Designing a nanobody against GldH

GldH is a gliding motility lipoprotein from Bacteroidota, and the sequence used here may cover just one domain of it.

Target sequence: MAFILTSCDRNRVFDENKEIQNTVWNRHNIISFKVPVTDTLSINKIFVNIRHGGQYEKSNIYIFINIIDPSGNKLRDTVNCILADDKGKWYGSGLGDIFSCQILYKNNISFPHSGNYTFELEQAMRIDNLKNVEDVGIRVEKIK

Starting nanobody: EVQLVESGGGLVQAGGSLRLSCVASGITIETNTMAWYRQPPGNERDWVATINEESIKYADSVKGRFTVSRDNAKNTLYLQMNSLEPEDTATYYCWDFKNFIWGQGTLVTVSS

Predicted complex (target, then binder):
Amino acid sequence: MAFILTSCDRNRVFDENKEIQNTVWNRHNIISFKVPVTDTLSINKIFVNIRHGGQYEKSNIYIFINIIDPSGNKLRDTVNCILADDKGKWYGSGLGDIFSCQILYKNNISFPHSGNYTFELEQAMRIDNLKNVEDVGIRVEKIK
Amino acid sequence: EVQLVESGGGLVQAGGSLRLSCVASGITIETNTMAWYRQPPGNERDWVATINEESIKYADSVKGRFTVSRDNAKNTLYLQMNSLEPEDTATYYCWDFKNFIWGQGTLVTVSS
């Protein structure tokens, strides 16, 4: 009998998360992901993954994203990850007091050539030690 | 909404020159990191050159022969290709690194 889990995420190109040690994200702690791309024809979405505790103190998290393509070309970008609505309700899902969010970063994109794309994430909240961040990550998925 | 449209390709004799254009619409490219890539027939897309606010970098195979520039008033990126060789035959694409988009390409054929 085939398990549902074996077929549930067929559009995944990459989906990895890294634990933030002691749930405190220091402003100098760069979290890096190496995304191997072999398919330059497909159209993709790129998400920033955030898992946070319920005691996280803001409704958003600004993140610097540094992207290094296979040729060493660099781009620096900023994403405002909205985690809660106007009333303070968390958008994320999960068990207990942990909330998992996928924040759309890029839509309808293709990669210009194959190779390793490095995504570096830094928190940009103007806070040296940002508390209650469990994990951060990158997801790349095909649209079709 | 956002588009890059390459043009200026064609058939040229070895030793000749072409200038390719990449016109952007729906975005302003004046400060974006932009690049040119090319795809030779039957091969993968290769990096040609990158321009950002401070510098321009070229692949070794095109240094001294190709020049990237931009005209911010026209929202256009250029690739001036001189001393063309048959090995430069490819479809040429421009790339906006910020928005992860490229155009449909323009074919350059260099005959001996």

The site on GldH includes strand residues Ile67, Asp69, Asn73, Lys74, Leu75, Asp77, Lys106 and Ile109, along with loop residues Ser71 and Ser110 to Ser114. Numbering is sequential along each chain, with no antibody scheme applied. Every replacement is in the nanobody, whose binding loops are CDR1, CDR2 and CDR3. All structures and changes in binding are predictions, and none has been measured.

Trial 1. Problem: What does T33V in CDR1 do to the starting design? Solution: It comes out ahead in the prediction and becomes the running best. Thr33 only grazes the target's Lys74, while valine also brushes Leu75. Swapping a hydroxyl for a methyl keeps the shape and probably suits that nonpolar neighbor.

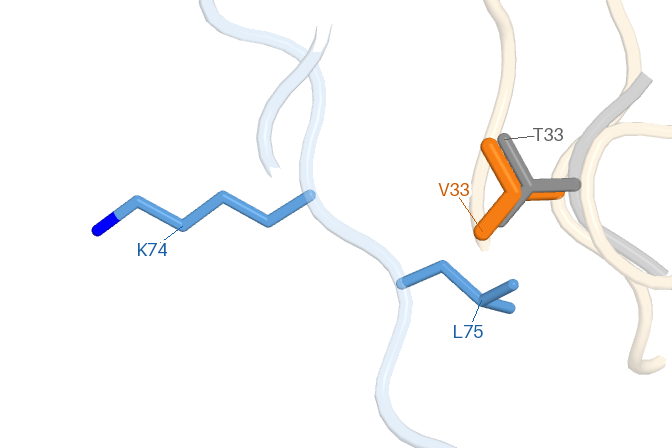
T33V beside target Lys74 and Leu75, with the old side chain gray, the new one orange and target residues blue. These views use one predicted model apiece and draw its polar contacts as dashes; a bond that most other predictions lack is treated as absent in the text.

Trial 2. Problem: How does F97L in CDR3 fare? Solution: The prediction puts it behind the running best. Phe97 lies against the target's Ile67, Asp69, Asn73, Lys74 and Leu75, and leucine keeps only Asn73 and Leu75. The shorter, branched side chain seems unable to span this patch.

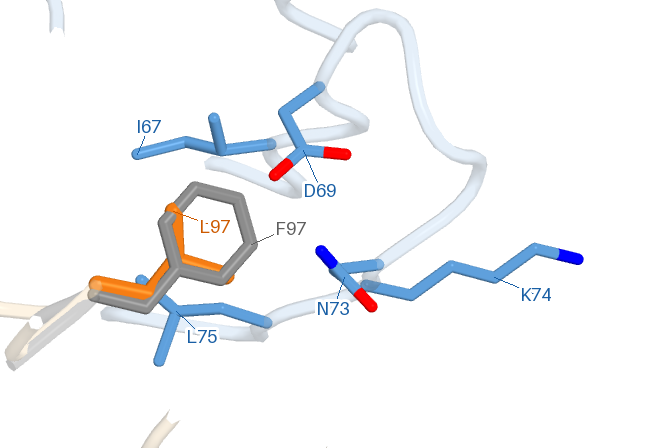
F97L with target Ile67, Asp69, Asn73, Lys74 and Leu75.

Trial 3. Problem: What happens with F97M and N99D, both in CDR3? Solution: The pair comes out ahead in the prediction, and both are carried forward. Long, flexible methionine keeps phenylalanine's contacts except the one with the target's Asp69. Asn99 only skims the target's Lys106 and Ile109, whereas aspartate forms a salt bridge with Lys106. That charge pairing is a plausible gain, though neither replacement is tested alone.

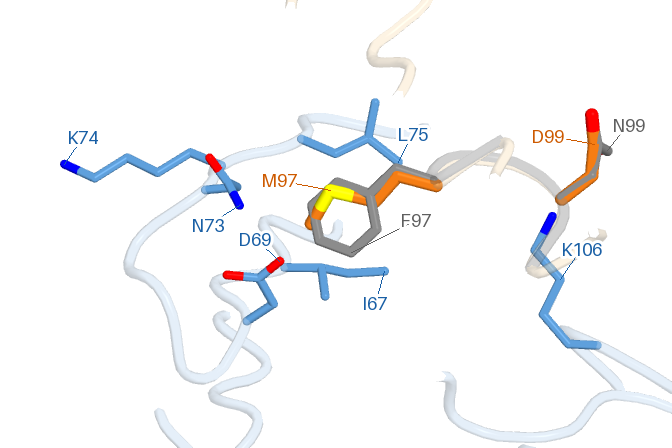
F97M and N99D with target Ile67, Asp69, Asn73, Lys74, Leu75 and Lys106.

Trial 4. Problem: What is the effect of T50P in CDR2? Solution: It falls behind in the prediction. Thr50 rests against the target's Asn73 and hydrogen-bonds to it. Proline keeps the packing but has no hydroxyl to make the bond, which may contribute to the drop.

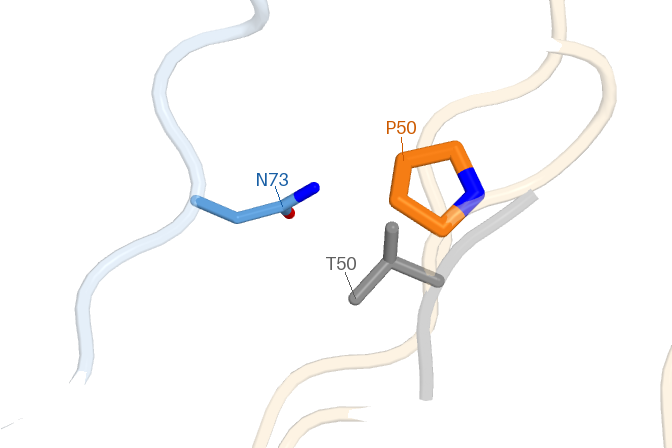
T50P beside target Asn73.

Trial 5. Problem: How does K98R in CDR3 compare? Solution: Arginine comes out behind in the prediction. Lys98 packs against the target's Leu75 and Asp77, and its backbone hydrogen-bonds to Lys106. Arginine keeps the Leu75 contact and the backbone bond while forming a salt bridge with Asp77. However, the nanobody's Phe100 loses contact with Lys106, so the bulkier group may disturb the loop's fit.

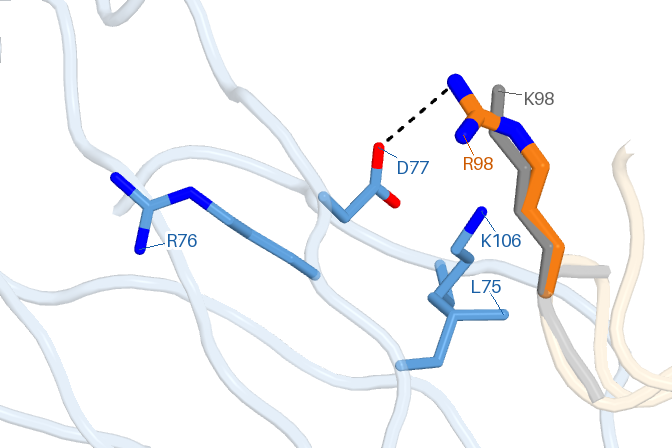
K98R with target Leu75, Arg76, Asp77 and Lys106.

Trial 6. Problem: What follows from K57I in CDR2 with K98H in CDR3? Solution: The prediction leaves this design far behind. Isoleucine gives up Lys57's light touch on the target's Ser71, Gly72 and Asn73. Histidine keeps Lys98's contacts and adds a hydrogen bond to Asp77, but the nanobody's Phe100 again loses Lys106. These modest shifts do not fully explain so large a drop.

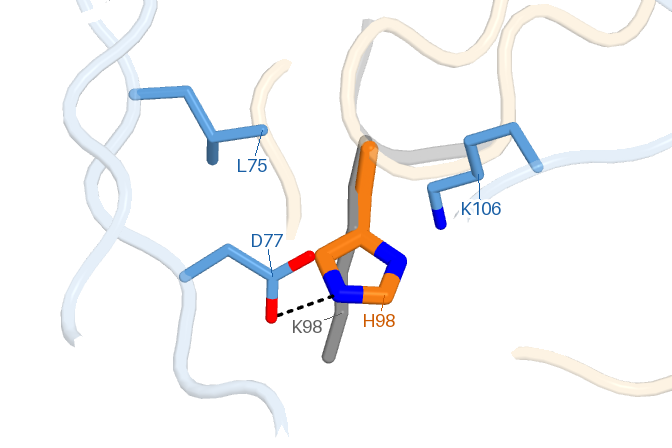
K98H with target Leu75, Asp77 and Lys106.

Trial 7. Problem: What about V33W in CDR1 with W95V in CDR3? Solution: They come out far behind in the prediction, with no reliable model of the complex. In the running best, Val33 meets the target's Leu75 and Trp95 lies against Pro112. Crowding at the first spot or losing the ring at the second could each be responsible.

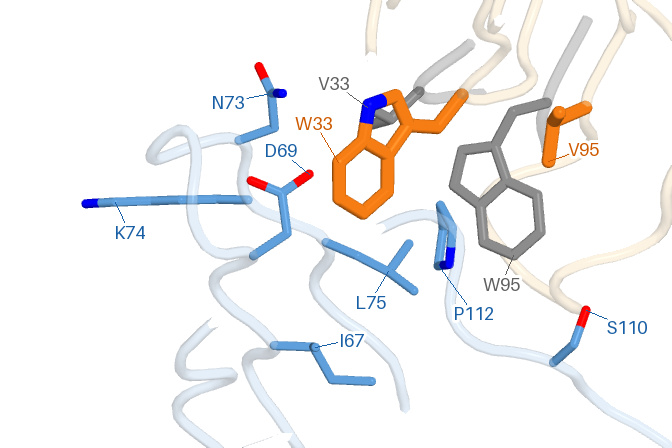
V33W and W95V near target Lys74, Leu75, Ser110 and Pro112.

Trial 8. Problem: Where does T50Q in CDR2 land? Solution: It lands behind the running best in the prediction. Glutamine keeps both the hydrogen bond and the packing with the target's Asn73, but the nanobody's framework Arg45 loses its bonds to the backbone of Thr40 and Pro112. The longer side chain may shift how the nanobody sits, so the local bond alone appears insufficient.

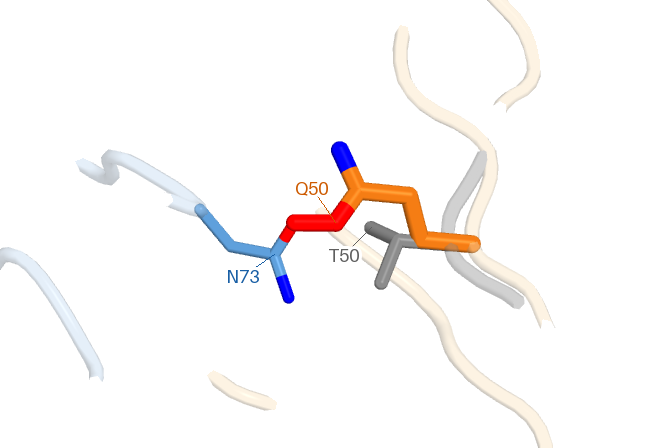
T50Q beside target Asn73.

Trial 9. Problem: How do K98R and D99F in CDR3 fare together? Solution: The combination comes out behind in the prediction. Arg98 again pairs with the target's Asp77, but uncharged Phe99 gives up the salt bridge to Lys106 and only grazes Lys106 and Ile109. The nanobody's Trp47 also loses contact with Ser71. Since K98R trails by itself, phenylalanine's share is unclear.

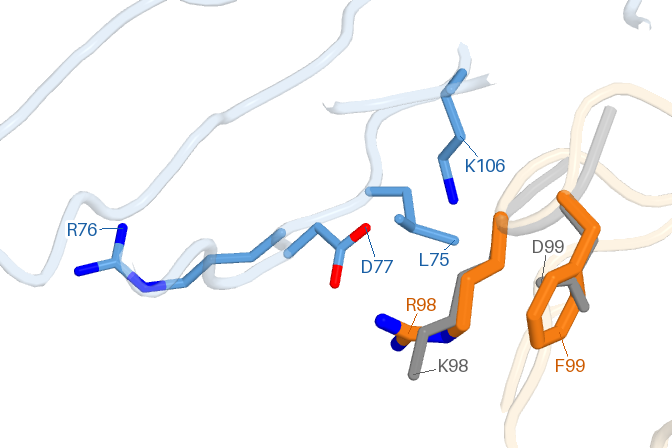
K98R and D99F with target Leu75, Arg76, Asp77 and Lys106.

Trial 10. Problem: What do D99K and F100L do in CDR3? Solution: They put the design far behind in the prediction, and its placement becomes uncertain. Lysine would replace the salt bridge to the target's Lys106 with like charges. Leucine would offer less surface where Phe100 covers Ile67, Lys106, Ile109 and Phe111. Either could be costly.

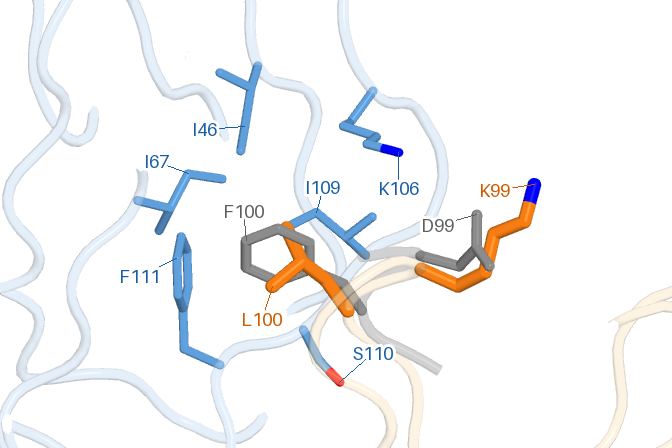
D99K and F100L near target Ile46, Ile67, Lys106, Ile109 and Phe111.

Trial 11. Problem: What is the result of W95A with F100L in CDR3? Solution: This pair also comes out far behind in the prediction, without a trustworthy binding arrangement. It removes the ring that lies on the target's Pro112 and the one that covers Ile67, Ile109 and Phe111. Lost nonpolar packing is a likely cause.

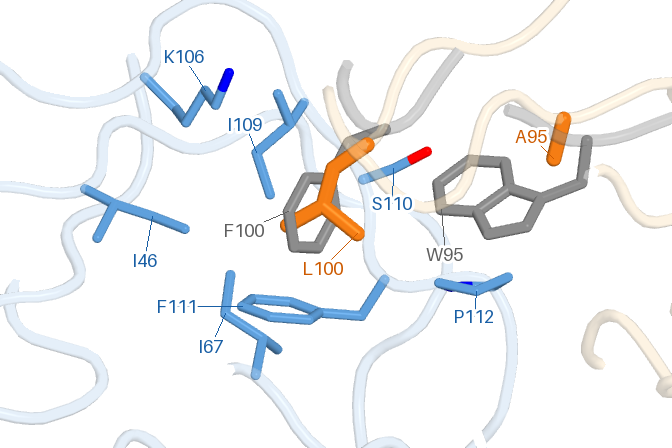
W95A and F100L near target Ile67, Ile109, Phe111 and Pro112.

Trial 12. Problem: How do E30R and V33T in CDR1 compare? Solution: The prediction places them behind. Position 30 makes no lasting contact either way, while threonine turns Val33's packing on the target's Leu75 into a faint touch on Lys74 and Leu75. This agrees with the first trial, which makes the return to threonine the likelier cause.

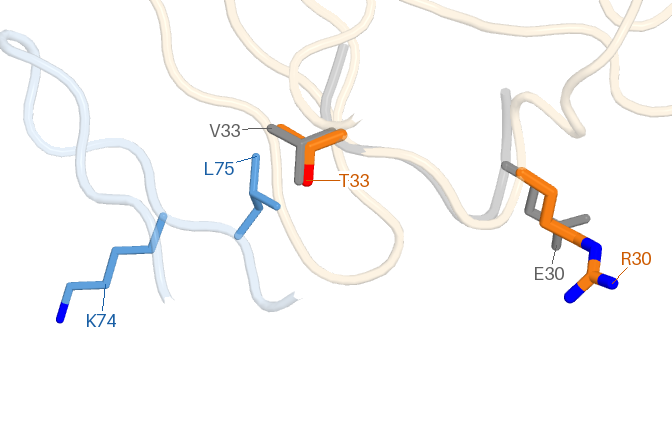
E30R and V33T, with target Lys74 and Leu75.

Trial 13. Problem: What comes of V33L in CDR1 with K98Q and F100W in CDR3? Solution: The trio comes out behind in the prediction. Tryptophan keeps Phe100's contacts and also reaches the target's Ile46. But Leu33 only skims Lys74 and Leu75, and Gln98 loses the backbone bond to Lys106 while loosening from Leu75 and Asp77. These losses may outweigh anything the larger ring adds.

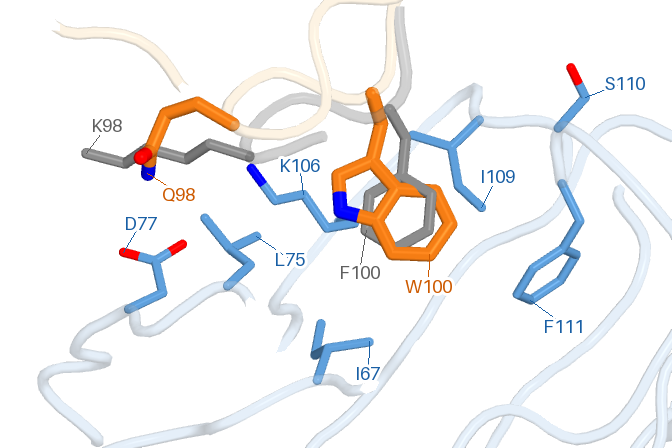
K98Q and F100W with target Ile67, Leu75, Asp77, Lys106, Ile109 and Phe111.

Trial 14. Problem: What happens with V33S in CDR1 and D99F in CDR3? Solution: The design drops far behind in the prediction, and no dependable complex emerges. Small, polar serine is probably a poor partner for the target's Leu75, and phenylalanine cannot form the salt bridge to Lys106. Their separate effects are unknown.

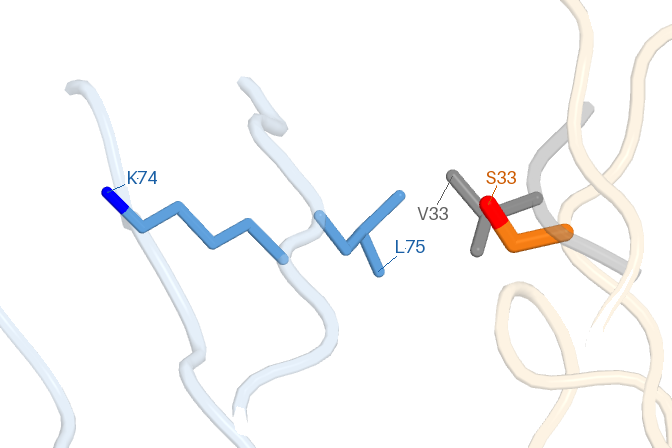
V33S near target Lys74 and Leu75.

Trial 15. Problem: How does T50I in CDR2 fare with K98L and F100S in CDR3? Solution: Together they come out far behind in the prediction, leaving the nanobody's position in doubt. They remove the hydroxyl that bonds to the target's Asn73, the positive charge beside Asp77 and the ring over Ile67, Ile109 and Phe111. No single loss can be blamed.

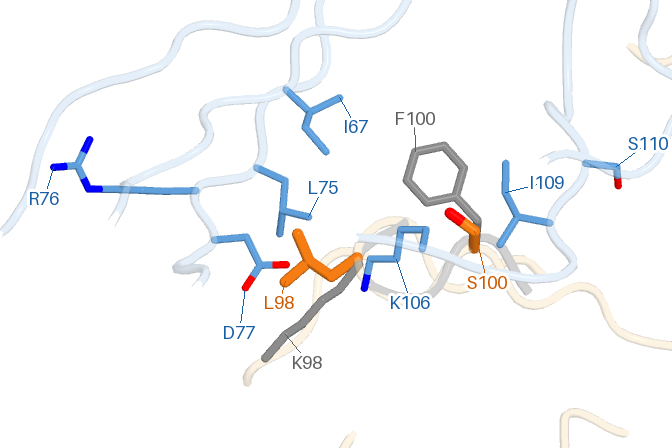
K98L and F100S, overlaid on the earlier design's pose, near target Ile67, Leu75, Asp77, Lys106 and Ile109.

Trial 16. Problem: What do E30R and M34L in CDR1 do alongside K57R in CDR2? Solution: They come out ahead in the prediction, and all three join the running best. Positions 30 and 34 have no steady target contact before or after. Where Lys57 only grazes the target, arginine hydrogen-bonds to Asn73 and the backbone of Ser71. Its reach and extra bond donors plausibly help, although K57R is not tested alone.

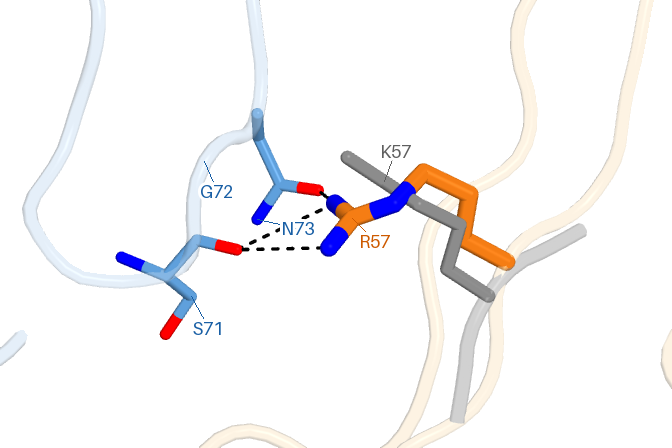
K57R with target Ser71, Gly72 and Asn73.

Trial 17. Problem: What about T50I in CDR2 with F100L in CDR3? Solution: The prediction puts them far behind and cannot place the nanobody reliably. Isoleucine cannot make Thr50's side-chain bond to the target's Asn73, and leucine would probably cover less of the nonpolar patch under Phe100. Every design with F100L trails badly, but each also carries another replacement.

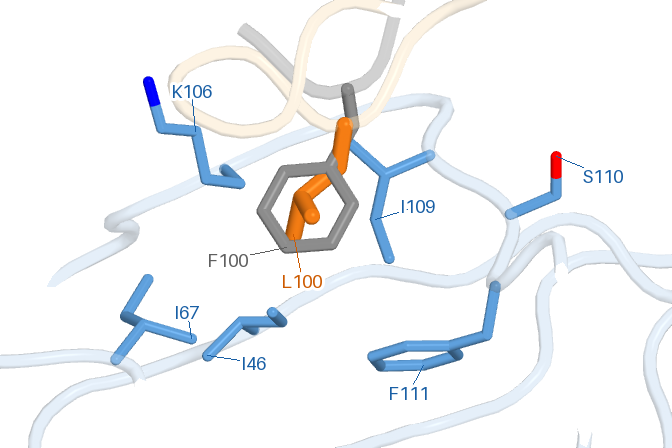
F100L near target Ile46, Ile67, Lys106, Ile109 and Phe111.

Trial 18. Problem: How do I29V and N32Y in CDR1 fare? Solution: They come out ahead in the prediction, and both are kept. Neither position holds a steady contact with GldH before or after, so the contacts do not explain the gain. An effect on the loop's shape is possible.

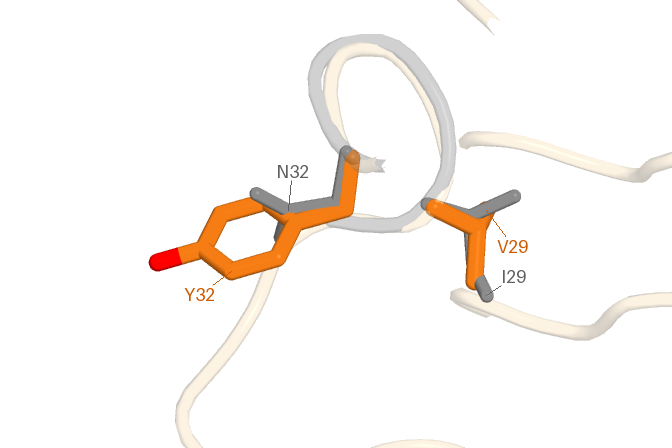
I29V and N32Y, with no target residue close enough to draw.

The best design overall carries I29V, E30R, N32Y, T33V, M34L, K57R, F97M and N99D. It comes out far ahead of the start in the prediction, and its interface is modelled with confidence.

Final nanobody: EVQLVESGGGLVQAGGSLRLSCVASGITVRTYVLAWYRQPPGNERDWVATINEESIRYADSVKGRFTVSRDNAKNTLYLQMNSLEPEDTATYYCWDMKDFIWGQGTLVTVSS

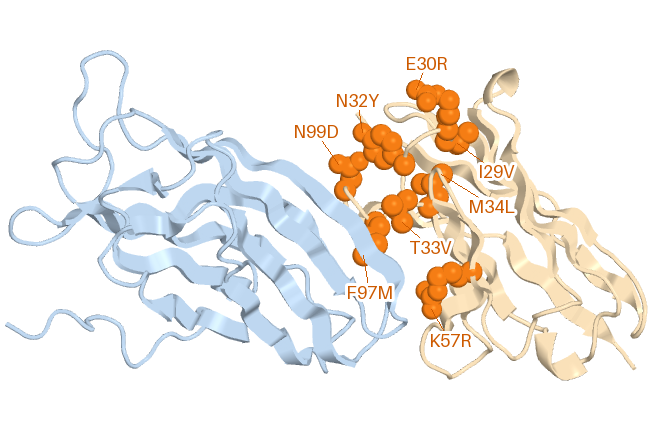
The final complex, with GldH pale blue, the nanobody pale orange and side chains that differ from the start as orange spheres.

What does GldH want from a binder? The predictions favor nonpolar cover across its strands: an aromatic ring at nanobody position 100 over Ile67, Ile109 and Phe111, a long side chain such as methionine at 97 spanning Ile67 to Leu75, and a compact valine at 33 against Leu75. Around the target's Pro112, the favored designs keep Trp95 and framework residues Tyr37 and Trp102, with Arg45 bonding to the target's backbone and Glu44 to Ser114.

For polar contacts, the predictions favor nanobody Thr50 and Arg57 bonding to the target's Asn73, with Trp47 packed alongside. They also favor Lys98, which forms a salt bridge with Asp77 in the final model and holds Lys106 through its backbone. Aspartate at 99 belongs to the favored designs, though its salt bridge to Lys106 is not among the final model's contacts.

The predictions argue against leucine at 97, proline or glutamine at 50, and arginine at 98. With less certainty, because other replacements came along, they also argue against shrinking Trp95 or Phe100. A new salt bridge or hydrogen bond seems worthwhile only if the surrounding contacts survive.